The target is Darcynin 1, from Actinomycetes.

Target sequence: MDVTTAPQTEYTAFMLLTALPAWLRLSRAERERVADATLGTALARHPRTTARFFDLEAFSARSSDVAVFTTRDLDDYYLVVEELRDSPLFTEPYFRLDDLLLGIEDGHRAAS

Starting minibinder: SIIEELERQIEEAGMELRDAWREWLKEVAQNAGDHQMIKAITKKYQPRFDAIQAKIRDLQAQLAEARRAAQ

This is the structural model for those sequences.
Amino acid sequence: MDVTTAPQTEYTAFMLLTALPAWLRLSRAERERVADATLGTALARHPRTTARFFDLEAFSARSSDVAVFTTRDLDDYYLVVEELRDSPLFTEPYFRLDDLLLGIEDGHRAAS
Amino acid sequence: SIIEELERQIEEAGMELRDAWREWLKEVAQNAGDHQMIKAITKKYQPRFDAIQAKIRDLQAQLAEARRAAQ
């Protein structure tokens, strides 16, 4: 019998990306439309997962962008990743995925 | 051209890496909350990630050389 309520684990995922020439040729309006149709749609379908995008070009020679996802439901996040994999972001492709990292916030002891 | 072929190979290796990360994430999601199991799963996949990433770096180096030779 489970009589202990464990804190919900909040996961943070980092999707490191390189913008490809096809993306770079798009206008700002076209980029926004693609992002809405791909990432925007996926996040709307999976509201337990949120995302923020960060432009890294001035700060990193390795990757041009990072998408930072937050979720308490890894199955929900997995479905977002599946939808993005099949979207123009990766099939056209507009981006190369350089790394995919998953973590939890440091500062809380794990139960022993 | 050699440049186009290298670009195609890099794209294909990138798809392999995405597929590997997808498989890893599926297993991780099935074990949410069990961080010892997640650590074991990550260790299982890490050699595959490393091998594909090394291939991509090698192809990118070859592409850079091919582009210099074409200038």
């Amino acid at each position: 019998m489970d009589v202990t309520t464990a804190p919900q684990t909040e996961y943070t995922a980092f999707m490191l990306l390189t913008a490809l020439p096809a993306w770079l040729r798009l206008s700002r309006a076209e980029r926004e439309r693609v992002a809405d149709a791909t990432l925007g749609t996926a996040l709307a379908r999976h509201p337990r997962t949120t995302a923020r995008f960060f432009d890294l070009e001035a700060f990193s020679a390795r990757s041009s962008d990072v998408a930072v996802f937050t979720t308490r439901d890894l199955d929900d996040y997995y479905l977002v990743v599946e939808e993005l994999r099949d979207s123009p972001l990766f099939t056209e492709p507009y981006f190369r995925l350089d790394d995919l990292l998953l973590g939890i916030e440091d500062g809380h002891r794990a139960a022993s | 051209s050699i440049i186009e072929e290298l670009e195609r190979q890099i794209e294909e290796a990138g798809m392999e890496l995405r597929d590997a990360w997808r498989e890893w994430l599926k297993e991780v999601a099935q074990n949410a909350g069990d961080h010892q199991m997640i650590k074991a799963i990550t260790k299982k996949y890490q050699p595959r990630f490393d091998a594909i990433q090394a291939k991509i770096r090698d192809l990118q180096a070859q592409l850079a050389e091919a582009r210099r030779a074409a200038q």

Every structure and binding outcome described here is a computational prediction, not a measurement.

Q: Is L to Y at position 25 of the binder expected to increase its affinity for the target?

A: No, a decrease is expected, so the starting design remains the current lead. L25, in the binder's first helix, rests against the target's Y77, Y78 and V81. Tyrosine may be too bulky there, but the variant cannot be placed reliably, so its contacts are unknown.

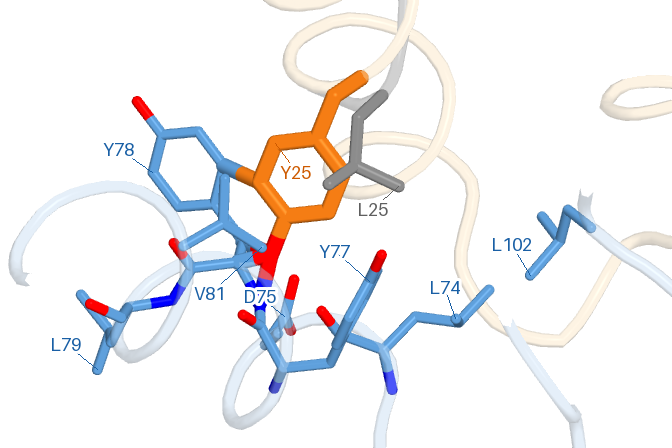
L to Y at position 25, with the old side chain gray, the new one orange, and target residues including Y77, Y78 and V81 blue. The close-ups each come from a single predicted structure, whose polar contacts are dashed; only those that persist from model to model count as bonds in the text.

Q: How does L to M at position 25 rate as an edit?

A: Harmful to predicted binding, most likely. Methionine is also hydrophobic, yet it yields no dependable model of the complex. Together with the tyrosine result, this suggests that the target patch suits leucine's compact, branched shape.

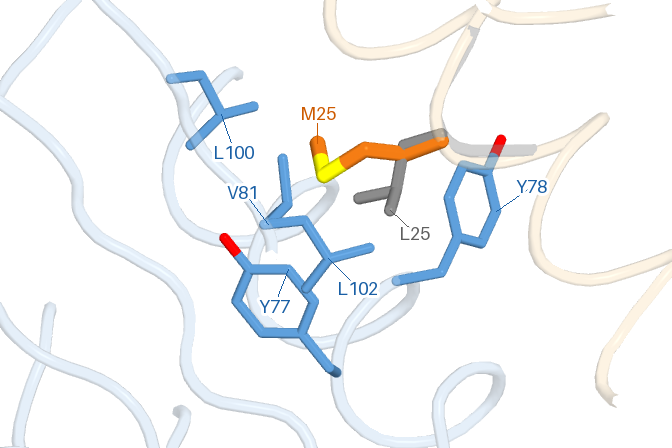
L to M at position 25, overlaid on the earlier design's pose, with target Y77, Y78 and V81.

Q: Does the design with K to T at position 26 outperform the current lead?

A: No, it is predicted to underperform. The binder's K26 lies against target Y78, while the variant's placement is uncertain. Threonine may be too short to reach that ring, and it is generally less suited to a helix.

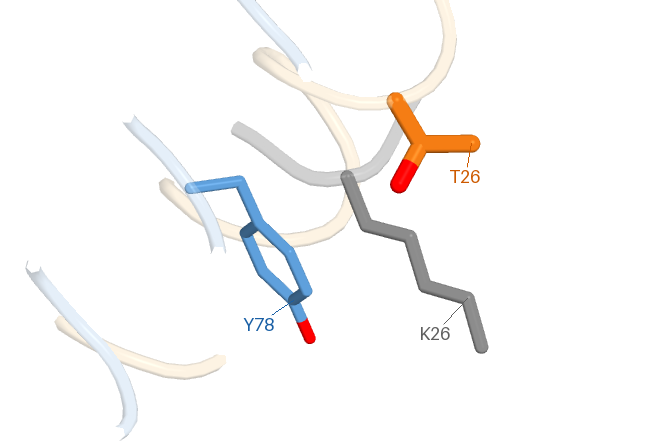
K to T at position 26, with target Y78.

Q: Does Q to W at position 60 reduce binding to the target?

A: Yes, modelled binding falls. Q60, in the binder's second helix, only grazes target R96. With tryptophan no trustworthy binding arrangement emerges, and so faint an original contact does not explain the loss.

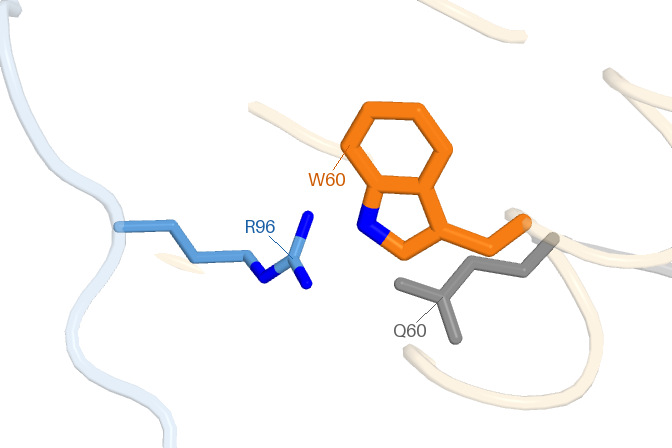
Q to W at position 60, with target R96.

Q: Is A to V at position 32 likely to be harmful to binding?

A: Yes, it is predicted to be harmful. A32 sits in the loop between the binder's helices, touching target L74. Branched valine may crowd this spot, though the variant's pose is too uncertain to show it.

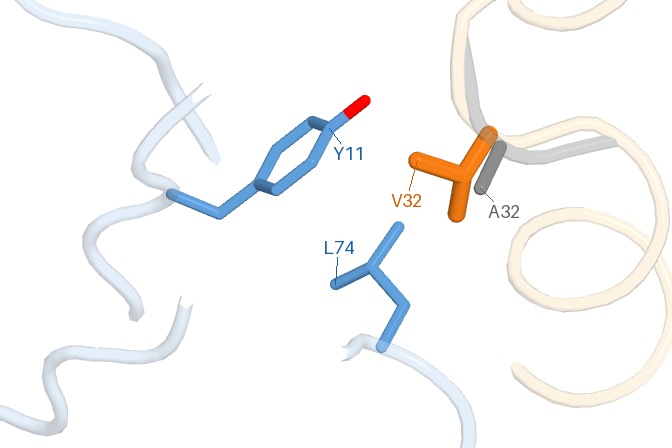
A to V at position 32, overlaid on the earlier design's pose, with target Y11 and L74.

Q: Is R to L at position 22 expected to increase affinity?

A: Yes, a large increase is expected, and this design becomes the current lead. In the binder's first helix, R22 hydrogen-bonds to target Y78 and forms a salt bridge with E82, but also holds its positive charge close to the target's R85. Leucine keeps the packing against all of these and adds target V81, while binder W24 loses contact with target L100. Relief of charge repulsion and a better hydrophobic fit plausibly outweigh the lost polar bonds.

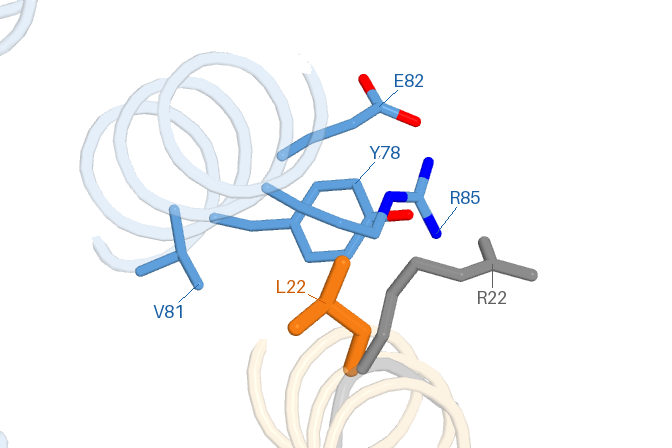
R to L at position 22, with target Y78, V81, E82 and R85.

Q: How does E to D at position 11 rate for binding?

A: Most likely neutral, by prediction, so the edit is not kept. The binder's E11, early in the first helix, just brushes target P93. The shorter aspartate makes no lasting contact, apparently giving up little.

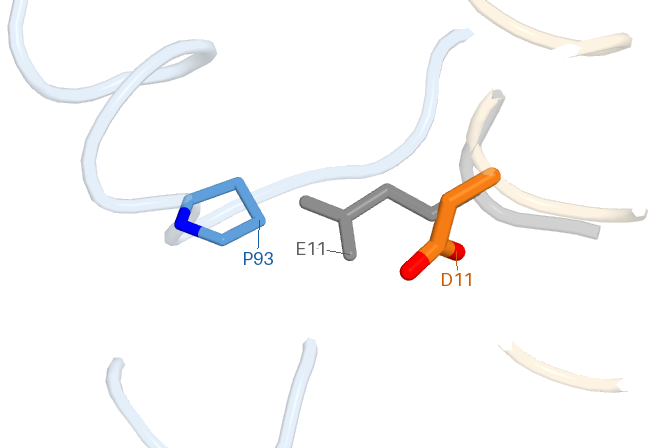
E to D at position 11, with target P93.

Q: Does the design with I to M at position 38 outperform the current lead?

A: No, they are predicted to perform alike, and I38 stays. From the binder's second helix, isoleucine scarcely reaches target Y11. Methionine settles against that ring, but the added contact brings no evident advantage.

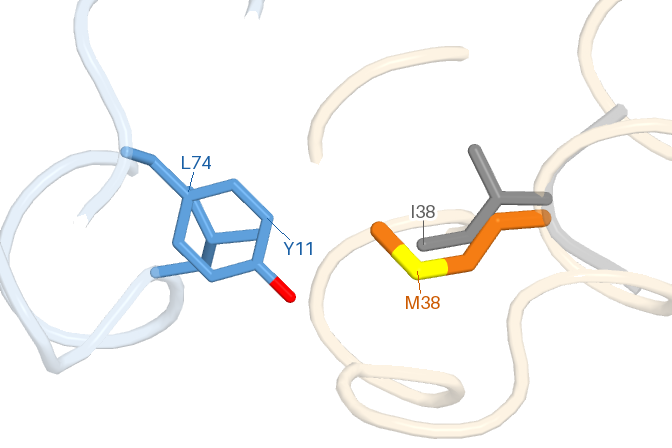
I to M at position 38, with target Y11 and L74.

Q: Does A to S at position 32 reduce binding?

A: No, computed binding holds, and the current lead is unchanged. Serine keeps alanine's contact with target L74, and binder H35 gains packing against target Y11. This loop position seems to accept small side chains, although the contrasting valine result comes from an earlier lead.

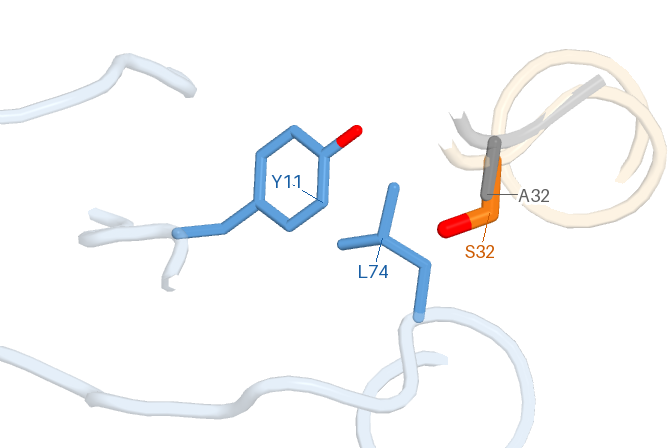
A to S at position 32, with target Y11 and L74.

Q: Is R to K at position 18 likely to harm binding?

A: No, it is predicted to be neutral and is not carried forward. In the current lead, R18 extends from the first helix to lie against target R85 and L97. Lysine keeps these contacts and adds target F90, so one long, positive side chain appears to serve about as well as the other.

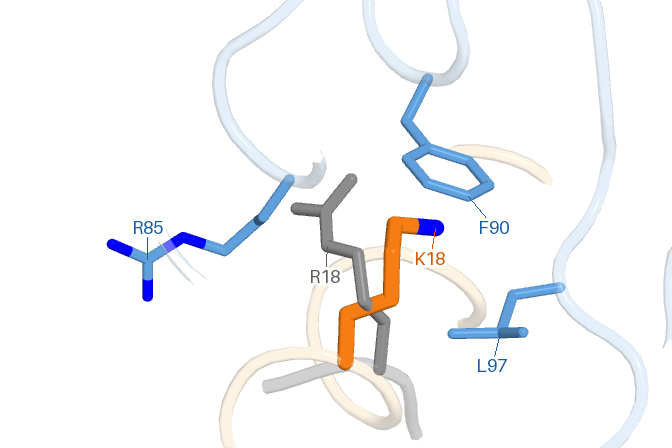
R to K at position 18, with target R85, F90 and L97.

Q: Is R to G at position 18 expected to increase affinity?

A: No, a decrease is expected. Glycine loses arginine's packing against target L97 and retains only a glancing contact with R85. Removing the side chain probably leaves hydrophobic surface uncovered and may also loosen the binder's helix.

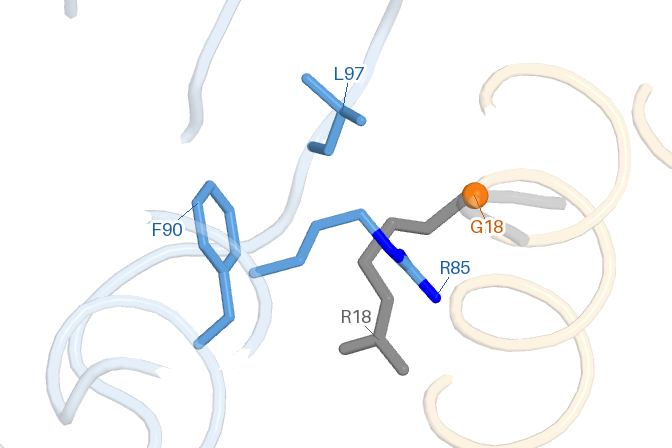
R to G at position 18, with target R85, F90 and L97.

Q: How does A to T at position 29 rate as an edit?

A: Most likely harmful to modelled binding. A29, near the end of the binder's first helix, nestles against target L74 and D75. Threonine touches these and target Y78 as well, but its branched side chain may fit poorly where the helices come so close.

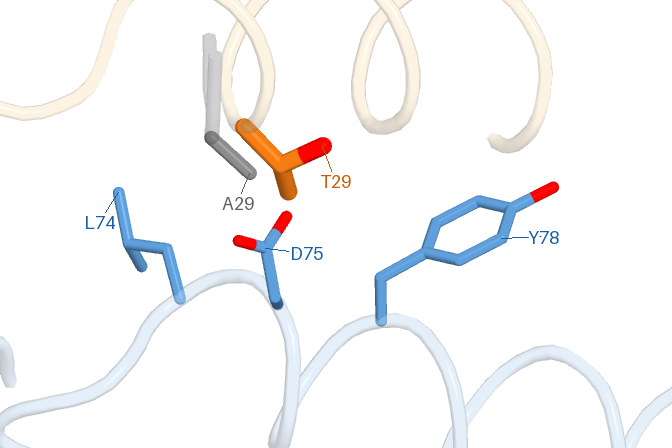
A to T at position 29, with target L74, D75 and Y78.

Q: Does the design with L to F at position 22 outperform the current lead?

A: No, it underperforms in the prediction, so L22 stays. Phenylalanine keeps target V81 and R85 but trades Y78 and E82 for L97. Binder R18 also loses its packing against target R85, as does binder A29 against target D75. The larger ring seems to disturb the surrounding fit, so hydrophobicity alone is probably not enough.

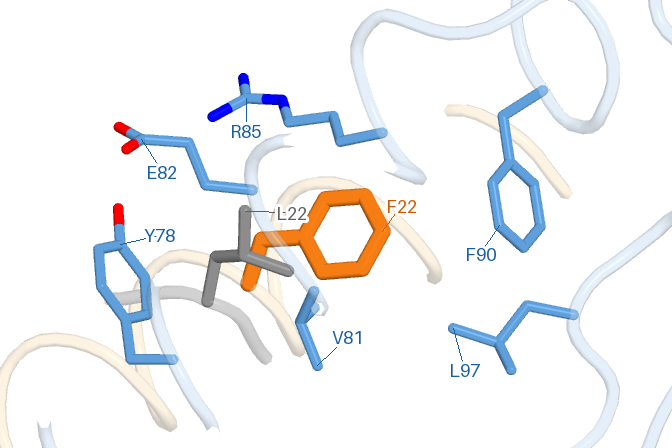
L to F at position 22, with target Y78, V81, E82, R85 and L97.

Q: Does D to A at position 19 reduce binding?

A: No, predicted binding holds, though the edit is not adopted. Alanine gives up the salt bridge between this first-helix position and target R85, and binder R18 stops packing against R85 too. The bridge appears dispensable, as charge pairs open to water often are.

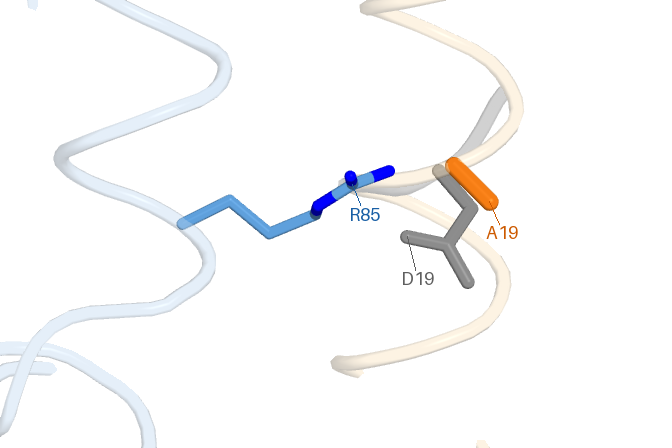
D to A at position 19, with target R85.

Q: Is R to Y at position 18 likely to be harmful to binding?

A: No, it is predicted to be beneficial, and the design carrying Y18 and L22 becomes the current lead. Where arginine touches target R85 and L97, tyrosine also meets V81 and F90 and hydrogen-bonds to the backbone of V81 and R85. The binder's own M15 gains packing against target R85 and F90. The ring plausibly fills a hydrophobic recess while its hydroxyl anchors it.

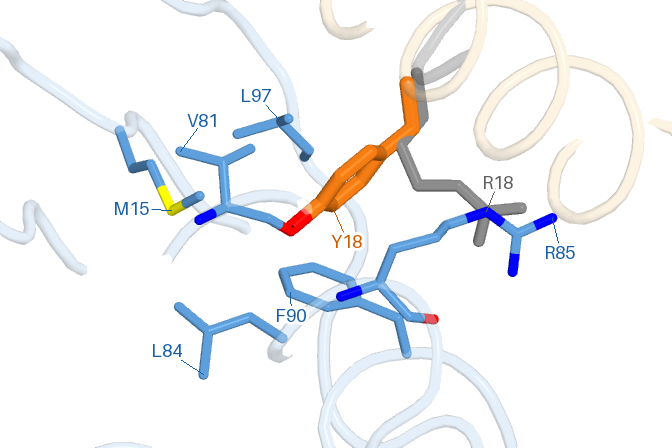
R to Y at position 18, with target V81, L84, R85, F90 and L97.

Q: Is A to N at position 29 expected to increase affinity?

A: No, a large decrease is expected. Asparagine keeps alanine's packing against target L74 and D75 and adds hydrogen bonds to D75, including its backbone, so the contacts alone do not explain the drop. As with threonine, a larger polar group may cost more in crowding and lost hydration than it returns.

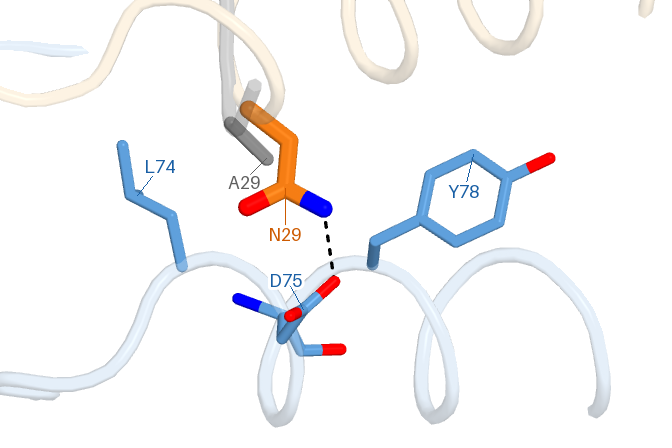
A to N at position 29, with target L74, D75 and Y78.

Q: How does Y to E at position 18 rate for binding?

A: Most likely harmful, as computed, so Y18 stays. Glutamate retains only the contact with target L97, losing tyrosine's backbone hydrogen bonds. Binder M15 also comes away from target R85 and F90, and a hydrogen bond gained between binder H35 and target Y11 does not make up the difference. A carboxylate seems a poor substitute for a ring on this largely nonpolar patch.

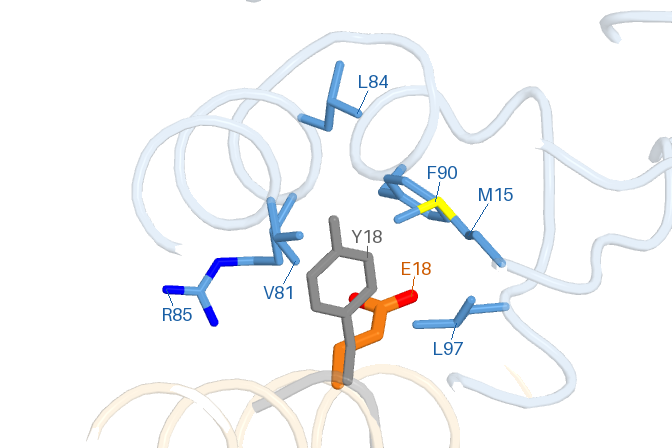
Y to E at position 18, with target V81, L84, R85, F90 and L97.

Q: Does the design with W to I at position 21 outperform the current lead?

A: Yes, it is predicted to outperform it by a wide margin, and the edit is kept. W21, in the binder's first helix, spreads across the target strand at L97, D98, D99 and L100. Isoleucine touches only D99 and L100, but binder Q53, in the second helix, gains a hydrogen bond to the backbone of target D98. The smaller side chain may let the binder seat better against the strand.

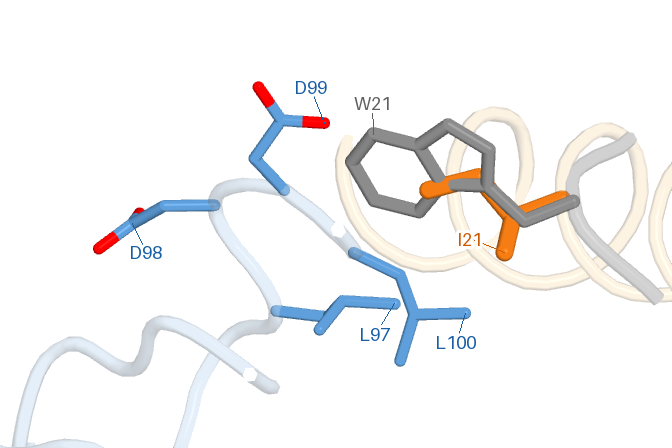
W to I at position 21, with target L97, D98, D99 and L100.

The best design overall combines R to Y at position 18, W to I at position 21 and R to L at position 22. Its predicted binding is far better than that of the starting design, and its interface is modelled with confidence.

Its sequence: SIIEELERQIEEAGMELYDAILEWLKEVAQNAGDHQMIKAITKKYQPRFDAIQAKIRDLQAQLAEARRAAQ

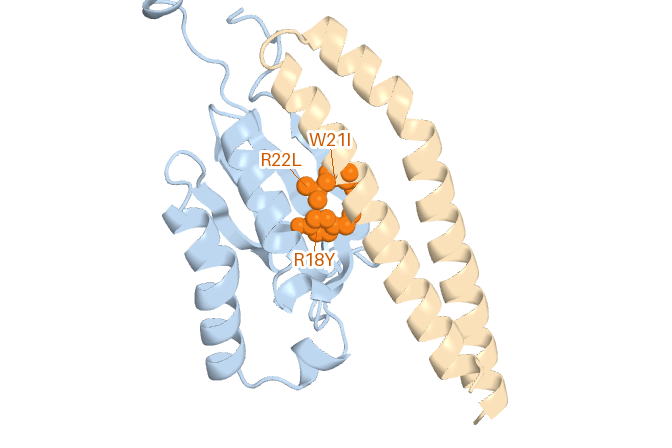
The whole final complex, with the target pale blue, the binder pale orange and the side chains that differ from the start as orange spheres.

Against this target, the predictions favor a closely fitted, mostly hydrophobic face on the binder's first helix. At position 18 they favor tyrosine, which covers target F90 and L97 while bonding to nearby backbone. Positions 21, 22 and 25 do best with medium-sized aliphatic side chains: isoleucine at 21 against the target strand at D99 and L100, and leucines at 22 and 25 against the target helix around Y78 and V81. Lysine is preferred to threonine at 26. Beside target L74, small residues are favored, with alanine at 29 and alanine or serine at 32.

The predictions argue against the aromatic residues tried at binder positions 21, 22, 25 and 60, methionine at 25, glycine or glutamate at 18, threonine or asparagine at 29, and valine at 32. The edits at 11, 19 and 38 matter little. Overall, they favor side chains that suit the available space over those that merely add contacts or hydrogen bonds.